# Fitting an antibody to an AsnC-type-like transcription regulator

The target is a transcription regulator AsnC-type-like protein, possibly a single domain of it.

Target sequence: MVHAFIMVKTAAGKSERLLAEIGDLESITDAHIVAGNYDIIAEVDTPEVYDVLQTVSSDLQALDGVTDTKTYIAMG

The binding site spans a helix, the following loop and neighboring strands, and is rich in acidic side chains. The binder is an antibody Fv with heavy (VH) and light (VL) variable domains, numbered sequentially along each chain.

Starting design: VH: QVQLQESGPGLVKPSQTLSLTCSFSGFSYGLSNKRAGWIRQPSGKGLEWLAHITHYGDIYYNPSLKSRLTISKDTSKNQVSLKITSVTAADTAVYFCARQNSYFSGFSSWGQGTLVTVSS VL: DIQMTQSTSSLSASVGDRVTITCRASQSIGKELNWYQQKPGKAVKLLIYWADILRSGVPSRFSGSGSGTDYTLTISSLQQEDFATYFCQQNYDLPYTFGQGTKLEIK

The two are predicted to dock like this:
Amino acid sequence: MVHAFIMVKTAAGKSERLLAEIGDLESITDAHIVAGNYDIIAEVDTPEVYDVLQTVSSDLQALDGVTDTKTYIAMG
Amino acid sequence: QVQLQESGPGLVKPSQTLSLTCSFSGFSYGLSNKRAGWIRQPSGKGLEWLAHITHYGDIYYNPSLKSRLTISKDTSKNQVSLKITSVTAADTAVYFCARQNSYFSGFSSWGQGTLVTVSS
Amino acid sequence: DIQMTQSTSSLSASVGDRVTITCRASQSIGKELNWYQQKPGKAVKLLIYWADILRSGVPSRFSGSGSGTDYTLTISSLQQEDFATYFCQQNYDLPYTFGQGTKLEIK
């Protein structure tokens, strides 16, 4: 299993709705609204690194109001 | 695609322990990244949430039944189990297992339910 | 515990009708309200989550609305397959609780 964290930046006023939409995605294990330069942190557990990249490109970035993502793959 | 299937005894005598198992299939990640739980429905009545277990292994019980409930999971078999001790006729219901993607999501996948009758 | 009340237990309607089902929470639940469809012998289906987000694959004739304590599920043009029992559920606080259900029957 690959363990990753994805920081998500949202359009103004969209964080709560996007949190709910992100939390319903198959590859997302958990998500929280956070303070800072990004608005949401999402936790991902997938079989392969490629699946993390698919989550970002196919699922997260396609959601209305996602303006940026940054991916951190856990190394240990 | 995602399939949940409950397995239970059908009939249980009063004062005995009711044991249920839910098997998950048809999804890429199994139980390792999802929450799973149990919900029951007595005949002609509403739904009652019983328990769930998180992907981290944290356990939550309905306080009204907490002393009688035990939930567990076996991620290698993609199974979640529930035990209810000291059953009475009030425990007669259809028992559903269900999968929850995150704590703020709804129960996205449900089994078809298994009827358990508590009778002499 | 947060009580969820569906004031109507049974509702009769015809194909093509616009149907509205209501749900009230005993306290504000911050839009953490889900709607489910139950048919005999079938797995329960999640229709709407977070009060108004339509689940992927659910027909667009279904919609949800509400905030605070008052929530509604609307079917804009009722179809034959929509005759079922509908229930709301809150996941704002434990224990998770369900409304009693509203059975939608053919008139």

Every structure and effect here comes from a computer model's assessment of the interface, not from measurement. Each step is compared with the parent, the best design up to that point.

## 1. VL Tyr49→Gln

Problem: What happens when glutamine replaces this framework tyrosine?

Solution: The replacement is predicted to destabilize the complex, so the parent stays. Tyr49 rests against target Ala20 and Asp24. The variant cannot be placed reliably, but losing a broad ring against the helix is a plausible cost.

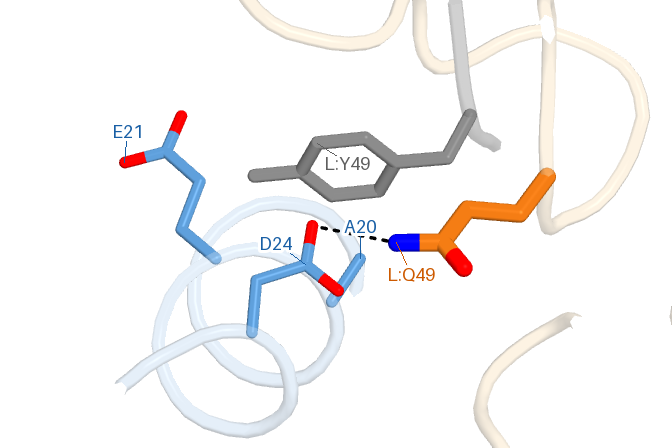
VL Tyr49→Gln, with the old side chain gray, the new one orange, and target Ala20, Glu21 and Asp24 blue. Here and below, any dashes link polar atoms that lie close in one sampled model; a bond that most other predictions lack is treated as absent in the text.

## 2. VH Ser32→Leu and VL Arg55→Lys

Problem: How do leucine in CDR-H1 and lysine in CDR-L2 fare together?

Solution: They are predicted to stabilize the complex, and both carry forward. VL Lys55 keeps arginine's salt bridge to target Asp24 and also nestles against it. VH Ser32 grazes target Met1, whereas leucine has no consistent partner.

Elsewhere, VH Asn33 leaves target Thr29, VH Ser105 loses its hydrogen bond to the target Gly23 backbone, and VL Lys31 nears the similarly charged target Arg17. Neither replacement can take the credit alone.

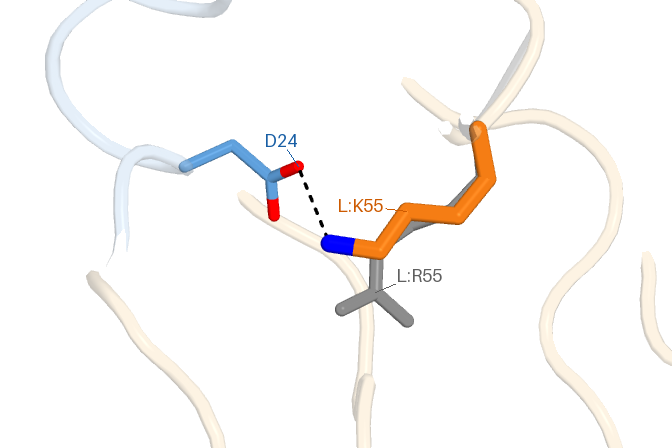
VL Arg55→Lys beside target Asp24.

## 3. VH Ser102→Asn

Problem: What does a larger polar side chain do here in CDR-H3?

Solution: It is predicted to destabilize the complex, and serine stays. Asparagine still touches target Gly23 but loses serine's hydrogen bond to its backbone. A small hydroxyl may fit better this close to the helix.

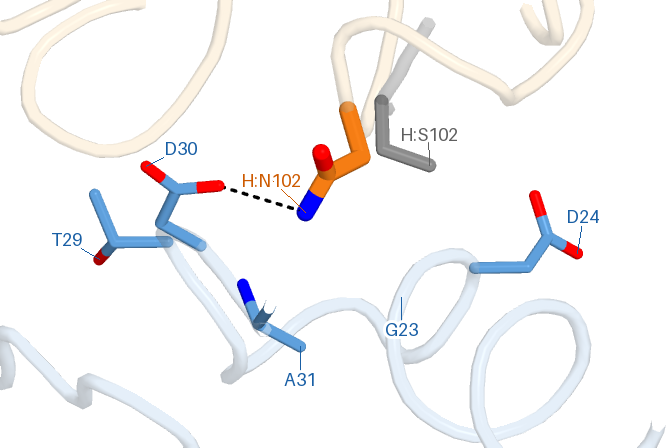
VH Ser102→Asn near target Gly23 and Asp24.

## 4. VH Ser108→Trp and VL Ile53→Val

Problem: What follows from enlarging a CDR-H3 residue while trimming one in CDR-L2?

Solution: Strong destabilization is predicted, and neither is kept. In the parent, VL Ile53 lies against target Arg17 and Glu21, while VH Ser108 has no regular partner. With no dependable structure for the variant, added bulk and lost packing both remain possible causes.

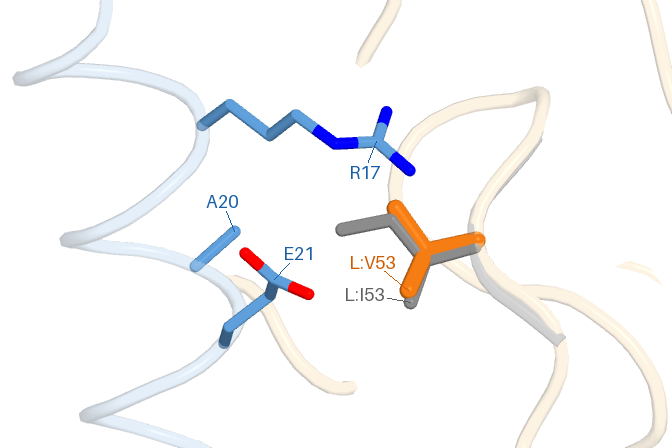
VL Ile53→Val, overlaid on the parent's pose, with target Arg17, Ala20 and Glu21.

## 5. VL Lys55→Tyr

Problem: How does a neutral ring compare with lysine in CDR-L2?

Solution: Tyrosine is predicted to destabilize the complex, so lysine remains. The ring touches target Asp24 but cannot form the salt bridge that lysine and arginine make, suggesting that charge matters here. Hydrogen bonds from VH Lys34 and Ser102 to the backbone of target Glu26 and Gly23, respectively, also disappear.

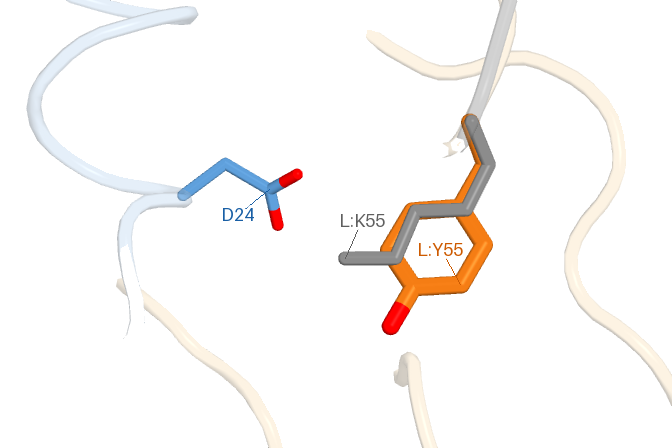
VL Lys55→Tyr beside target Asp24.

## 6. VL Ile53→Leu

Problem: Does the branching of this CDR-L2 side chain matter?

Solution: Predicted stability is about the same, and the parent stays. Both isomers lie against target Arg17 and Glu21, probably using the nonpolar stretches of those long, charged side chains.

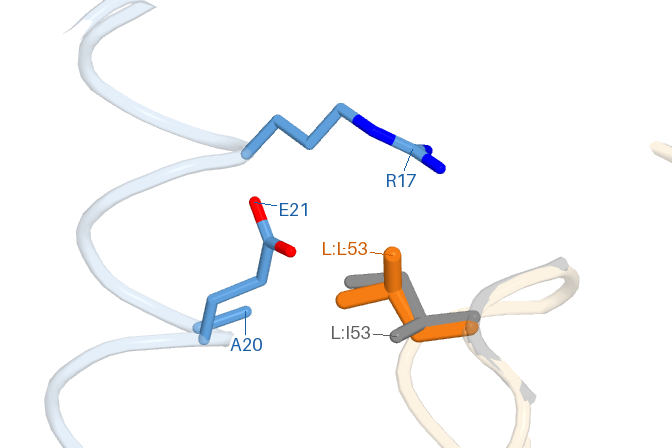
VL Ile53→Leu with target Arg17, Ala20 and Glu21.

## 7. VH Phe104→Tyr

Problem: What comes of adding a hydroxyl to this CDR-H3 ring?

Solution: The replacement is predicted to stabilize the complex and joins the parent. The ring still covers target Leu19 and Ala20, a nonpolar patch suited to aromatics. Target Gly23, however, loses both its ring contact and its hydrogen bond from VH Ser102. These contacts do not explain the gain.

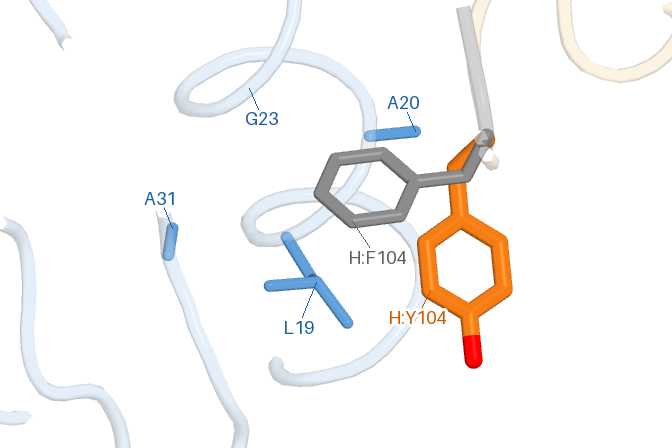
VH Phe104→Tyr with target Leu19, Ala20 and Gly23.

## 8. VH Arg99→His and VL Trp50→Val

Problem: How does the complex respond to histidine in CDR-H3 plus valine in CDR-L2?

Solution: The pair is predicted to destabilize it greatly and is dropped. In the parent, VH Arg99 forms a salt bridge with target Glu26, and VL Trp50 covers target Glu16 and Ala20. The variant's placement is uncertain. Histidine is shorter and mostly neutral, and valine offers far less surface, so either could be responsible.

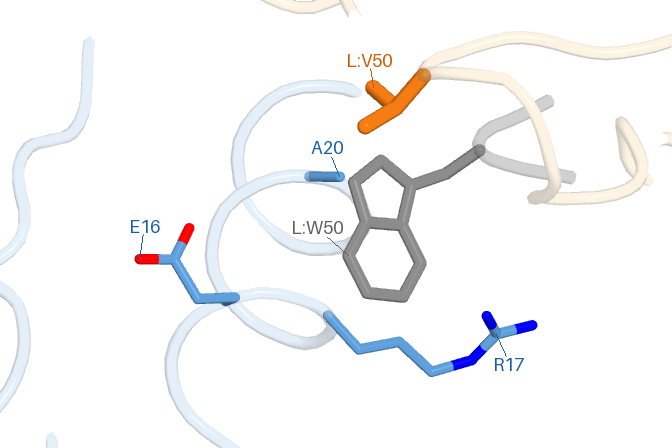
VL Trp50→Val with target Glu16, Arg17 and Ala20.

## 9. VH Ser105→Asn

Problem: What if this CDR-H3 serine becomes asparagine?

Solution: The prediction is a large destabilization, so serine stays. Ser105 sits against target Asp24. There may be no room for an amide, though the variant yields no trustworthy structure to check.

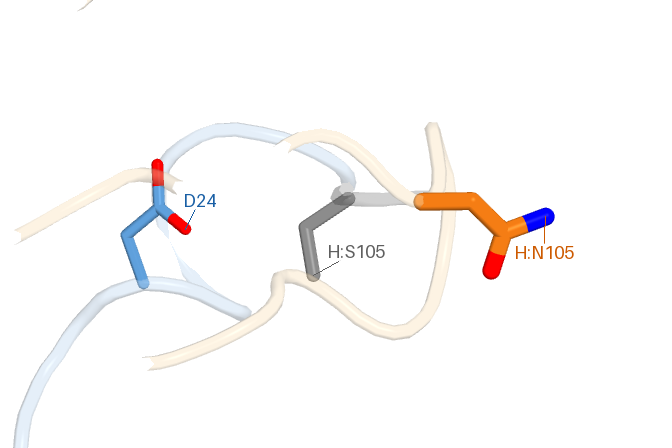
VH Ser105→Asn beside target Asp24.

## 10. VH Tyr29→Phe

Problem: What does removing this CDR-H1 hydroxyl do?

Solution: It leaves predicted stability essentially unchanged, and tyrosine is retained. Both rings meet target Thr46 and Pro47, and phenylalanine also reaches target Asp51. VH Ser28 gains a hydrogen bond to target Glu26, while VH Asn33 takes over from VH His55 against target Thr29. The hydroxyl appears dispensable.

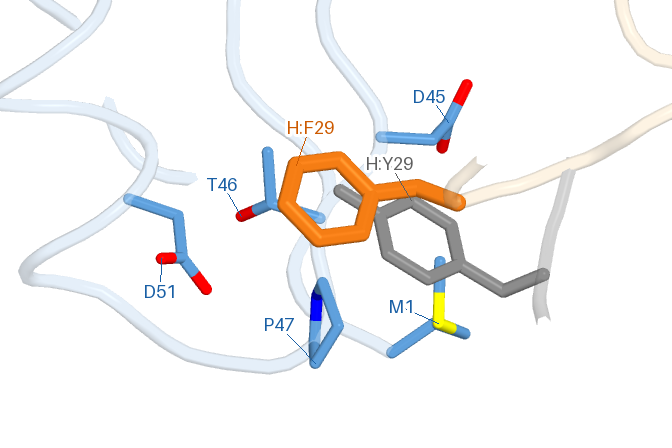
VH Tyr29→Phe with target Thr46, Pro47 and Asp51.

## 11. VH His55→Lys and VH Ser102→Asn

Problem: How does lysine in CDR-H2 combine with asparagine in CDR-H3?

Solution: Together they are predicted to destabilize the complex, and the parent stands. Lys55 keeps histidine's contact with target Thr29, adding a hydrogen bond to it and a salt bridge to target Asp45. Asn102 stays against target Gly23, but VH Ser105 leaves target Asp24. Asparagine, unfavorable in step 3, may be the cause; lysine's own effect is unknown.

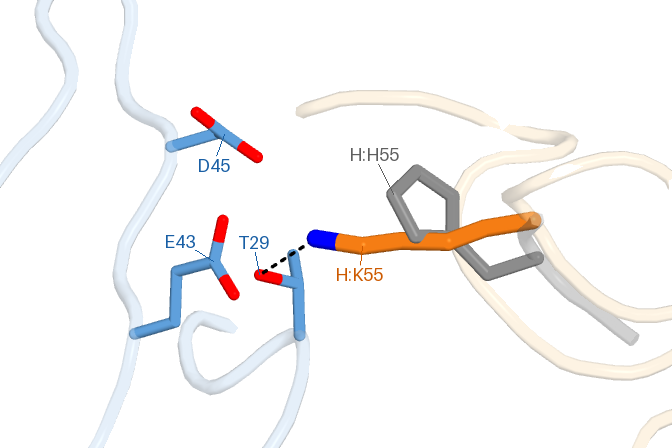
VH His55→Lys with target Thr29, Glu43 and Asp45.

## 12. VH Phe27→Val

Problem: How does valine compare with this CDR-H1 ring?

Solution: Little change in stability is predicted, so the parent stays. Phenylalanine only brushes target Glu26 and valine makes no lasting contact, so there is apparently little to lose.

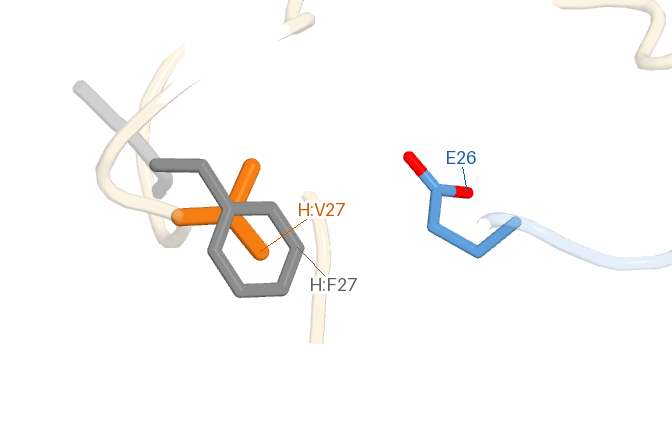
VH Phe27→Val near target Glu26.

## 13. VH Asn101→Arg

Problem: What does a positive charge do at this CDR-H3 position?

Solution: Arginine is predicted to destabilize the complex and is not kept. It preserves asparagine's packing and backbone hydrogen bond at target Asp24 and adds salt bridges to target Asp24 and Glu26. VH Ser102 even regains its bond to target Gly23. The contacts leave the result unexplained, although confining a long, charged side chain may be costly.

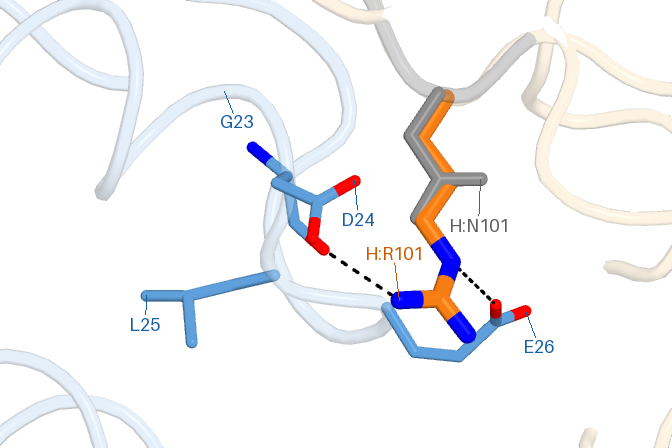
VH Asn101→Arg with target Asp24 and Glu26.

## 14. VL Asp93→Asn

Problem: Does removing a negative charge from CDR-L3 make a difference?

Solution: The predicted effect is roughly neutral, and aspartate remains. Neither side chain engages the target consistently, so the charge is probably too distant to matter.

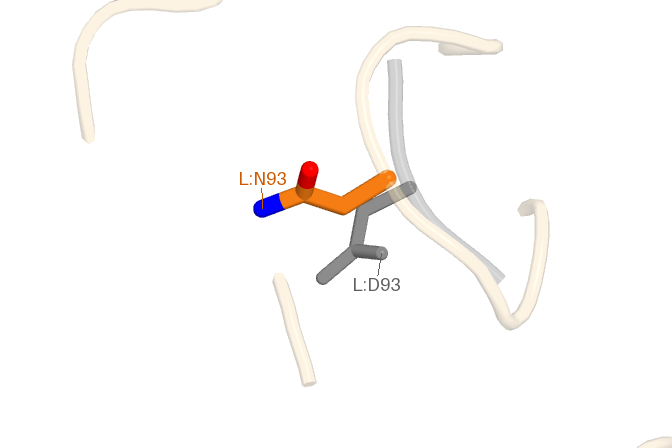
VL Asp93→Asn, with no target residue close enough to draw.

## 15. VH Asn101→Ala

Problem: What happens when this CDR-H3 side chain shrinks to a methyl group?

Solution: Alanine is predicted to destabilize the complex, so asparagine stays. It still touches target Asp24 but loses the hydrogen bond to its backbone, while VH Lys34 gains one to the target Gly23 backbone. Alongside step 13, this suggests the position favors a compact hydrogen-bonding side chain.

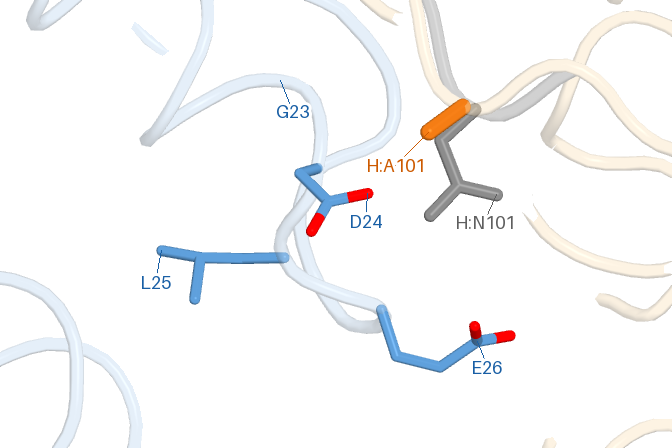
VH Asn101→Ala with target Gly23 and Asp24.

## 16. VH Asn33→Gly and VH Ser102→Asn

Problem: What results from glycine in CDR-H1 with asparagine in CDR-H3?

Solution: The predicted effect is destabilizing, and neither carries forward. Asn33 skims target Thr29 and Asp45, and glycine skims only the former. Asn102 still meets target Gly23. VH Tyr29 gains contact with target Ser27, and VH Leu32 with target Met1 and Asp45. Asn102 is again a suspect, but glycine's effect is not isolated.

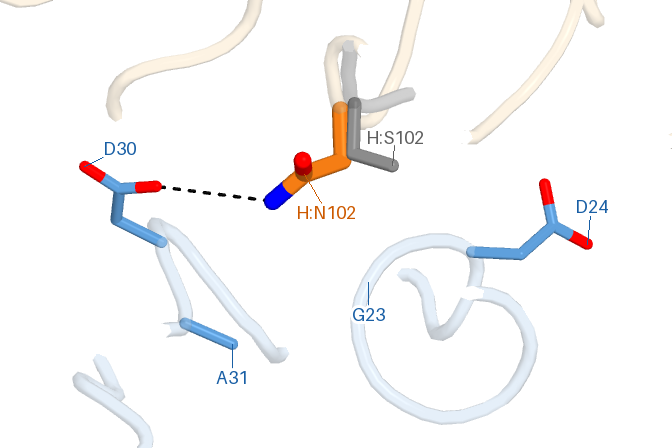
VH Ser102→Asn near target Gly23, Asp24 and Asp30.

## 17. VH Tyr56→Arg

Problem: How does arginine fare in place of this CDR-H2 tyrosine?

Solution: It is predicted to stabilize the complex and is kept. Tyrosine's hydrogen bonds to target Asp30 and Glu43 become salt bridges, and VH His55 gains contact with target Asp30. Arginine's broad, positive tip probably suits these neighboring carboxylates better than a neutral hydroxyl.

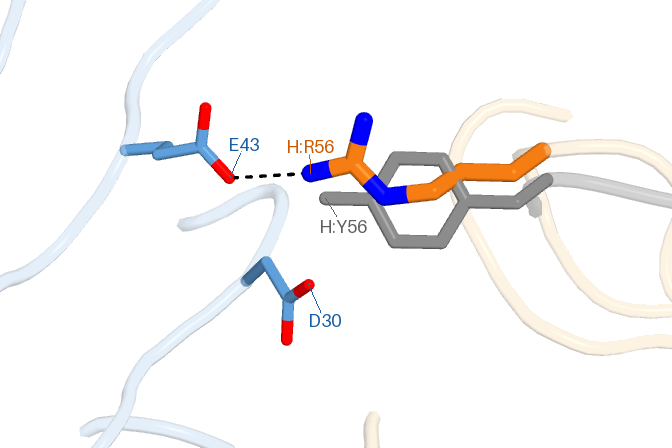
VH Tyr56→Arg with target Asp30 and Glu43.

## What this target wants

The best design carries VH Ser32→Leu, Tyr56→Arg and Phe104→Tyr, plus VL Arg55→Lys. Its complex is predicted to be far more stable than the starting one, with moderate confidence in the modelled interface.

Final design: VH: QVQLQESGPGLVKPSQTLSLTCSFSGFSYGLLNKRAGWIRQPSGKGLEWLAHITHRGDIYYNPSLKSRLTISKDTSKNQVSLKITSVTAADTAVYFCARQNSYYSGFSSWGQGTLVTVSS VL: DIQMTQSTSSLSASVGDRVTITCRASQSIGKELNWYQQKPGKAVKLLIYWADILKSGVPSRFSGSGSGTDYTLTISSLQQEDFATYFCQQNYDLPYTFGQGTKLEIK

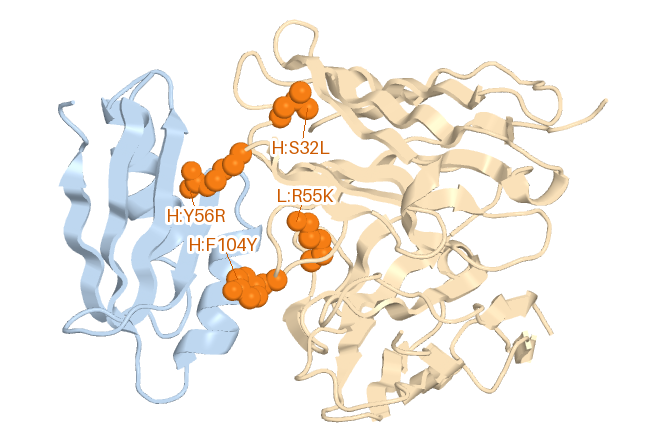
The final complex, with the target pale blue, the binder pale orange and side chains that differ from the start as orange spheres.

The predictions favor well-placed positive charges: VH Arg56 at target Asp30 and Glu43, VL Lys55 at target Asp24, and probably VH Arg99 at target Glu26. Along the helix they favor aromatics around target Ala20: VH Tyr104, VL Tyr49 and probably VL Trp50. Either tested ring serves at VH position 29, as does isoleucine or leucine at VL position 53. VH Lys34 bonds to the target's loop backbone and VL Asp52 pairs with target Arg17, though neither is varied.

Near target Gly23 and Asp24, the predictions favor compact polar residues: VH Asn101, Ser102 and Ser105. They argue against enlarging these, even for extra salt bridges, and against removing the amide of VH Asn101, the ring of VL Tyr49 or the charge of VL Lys55.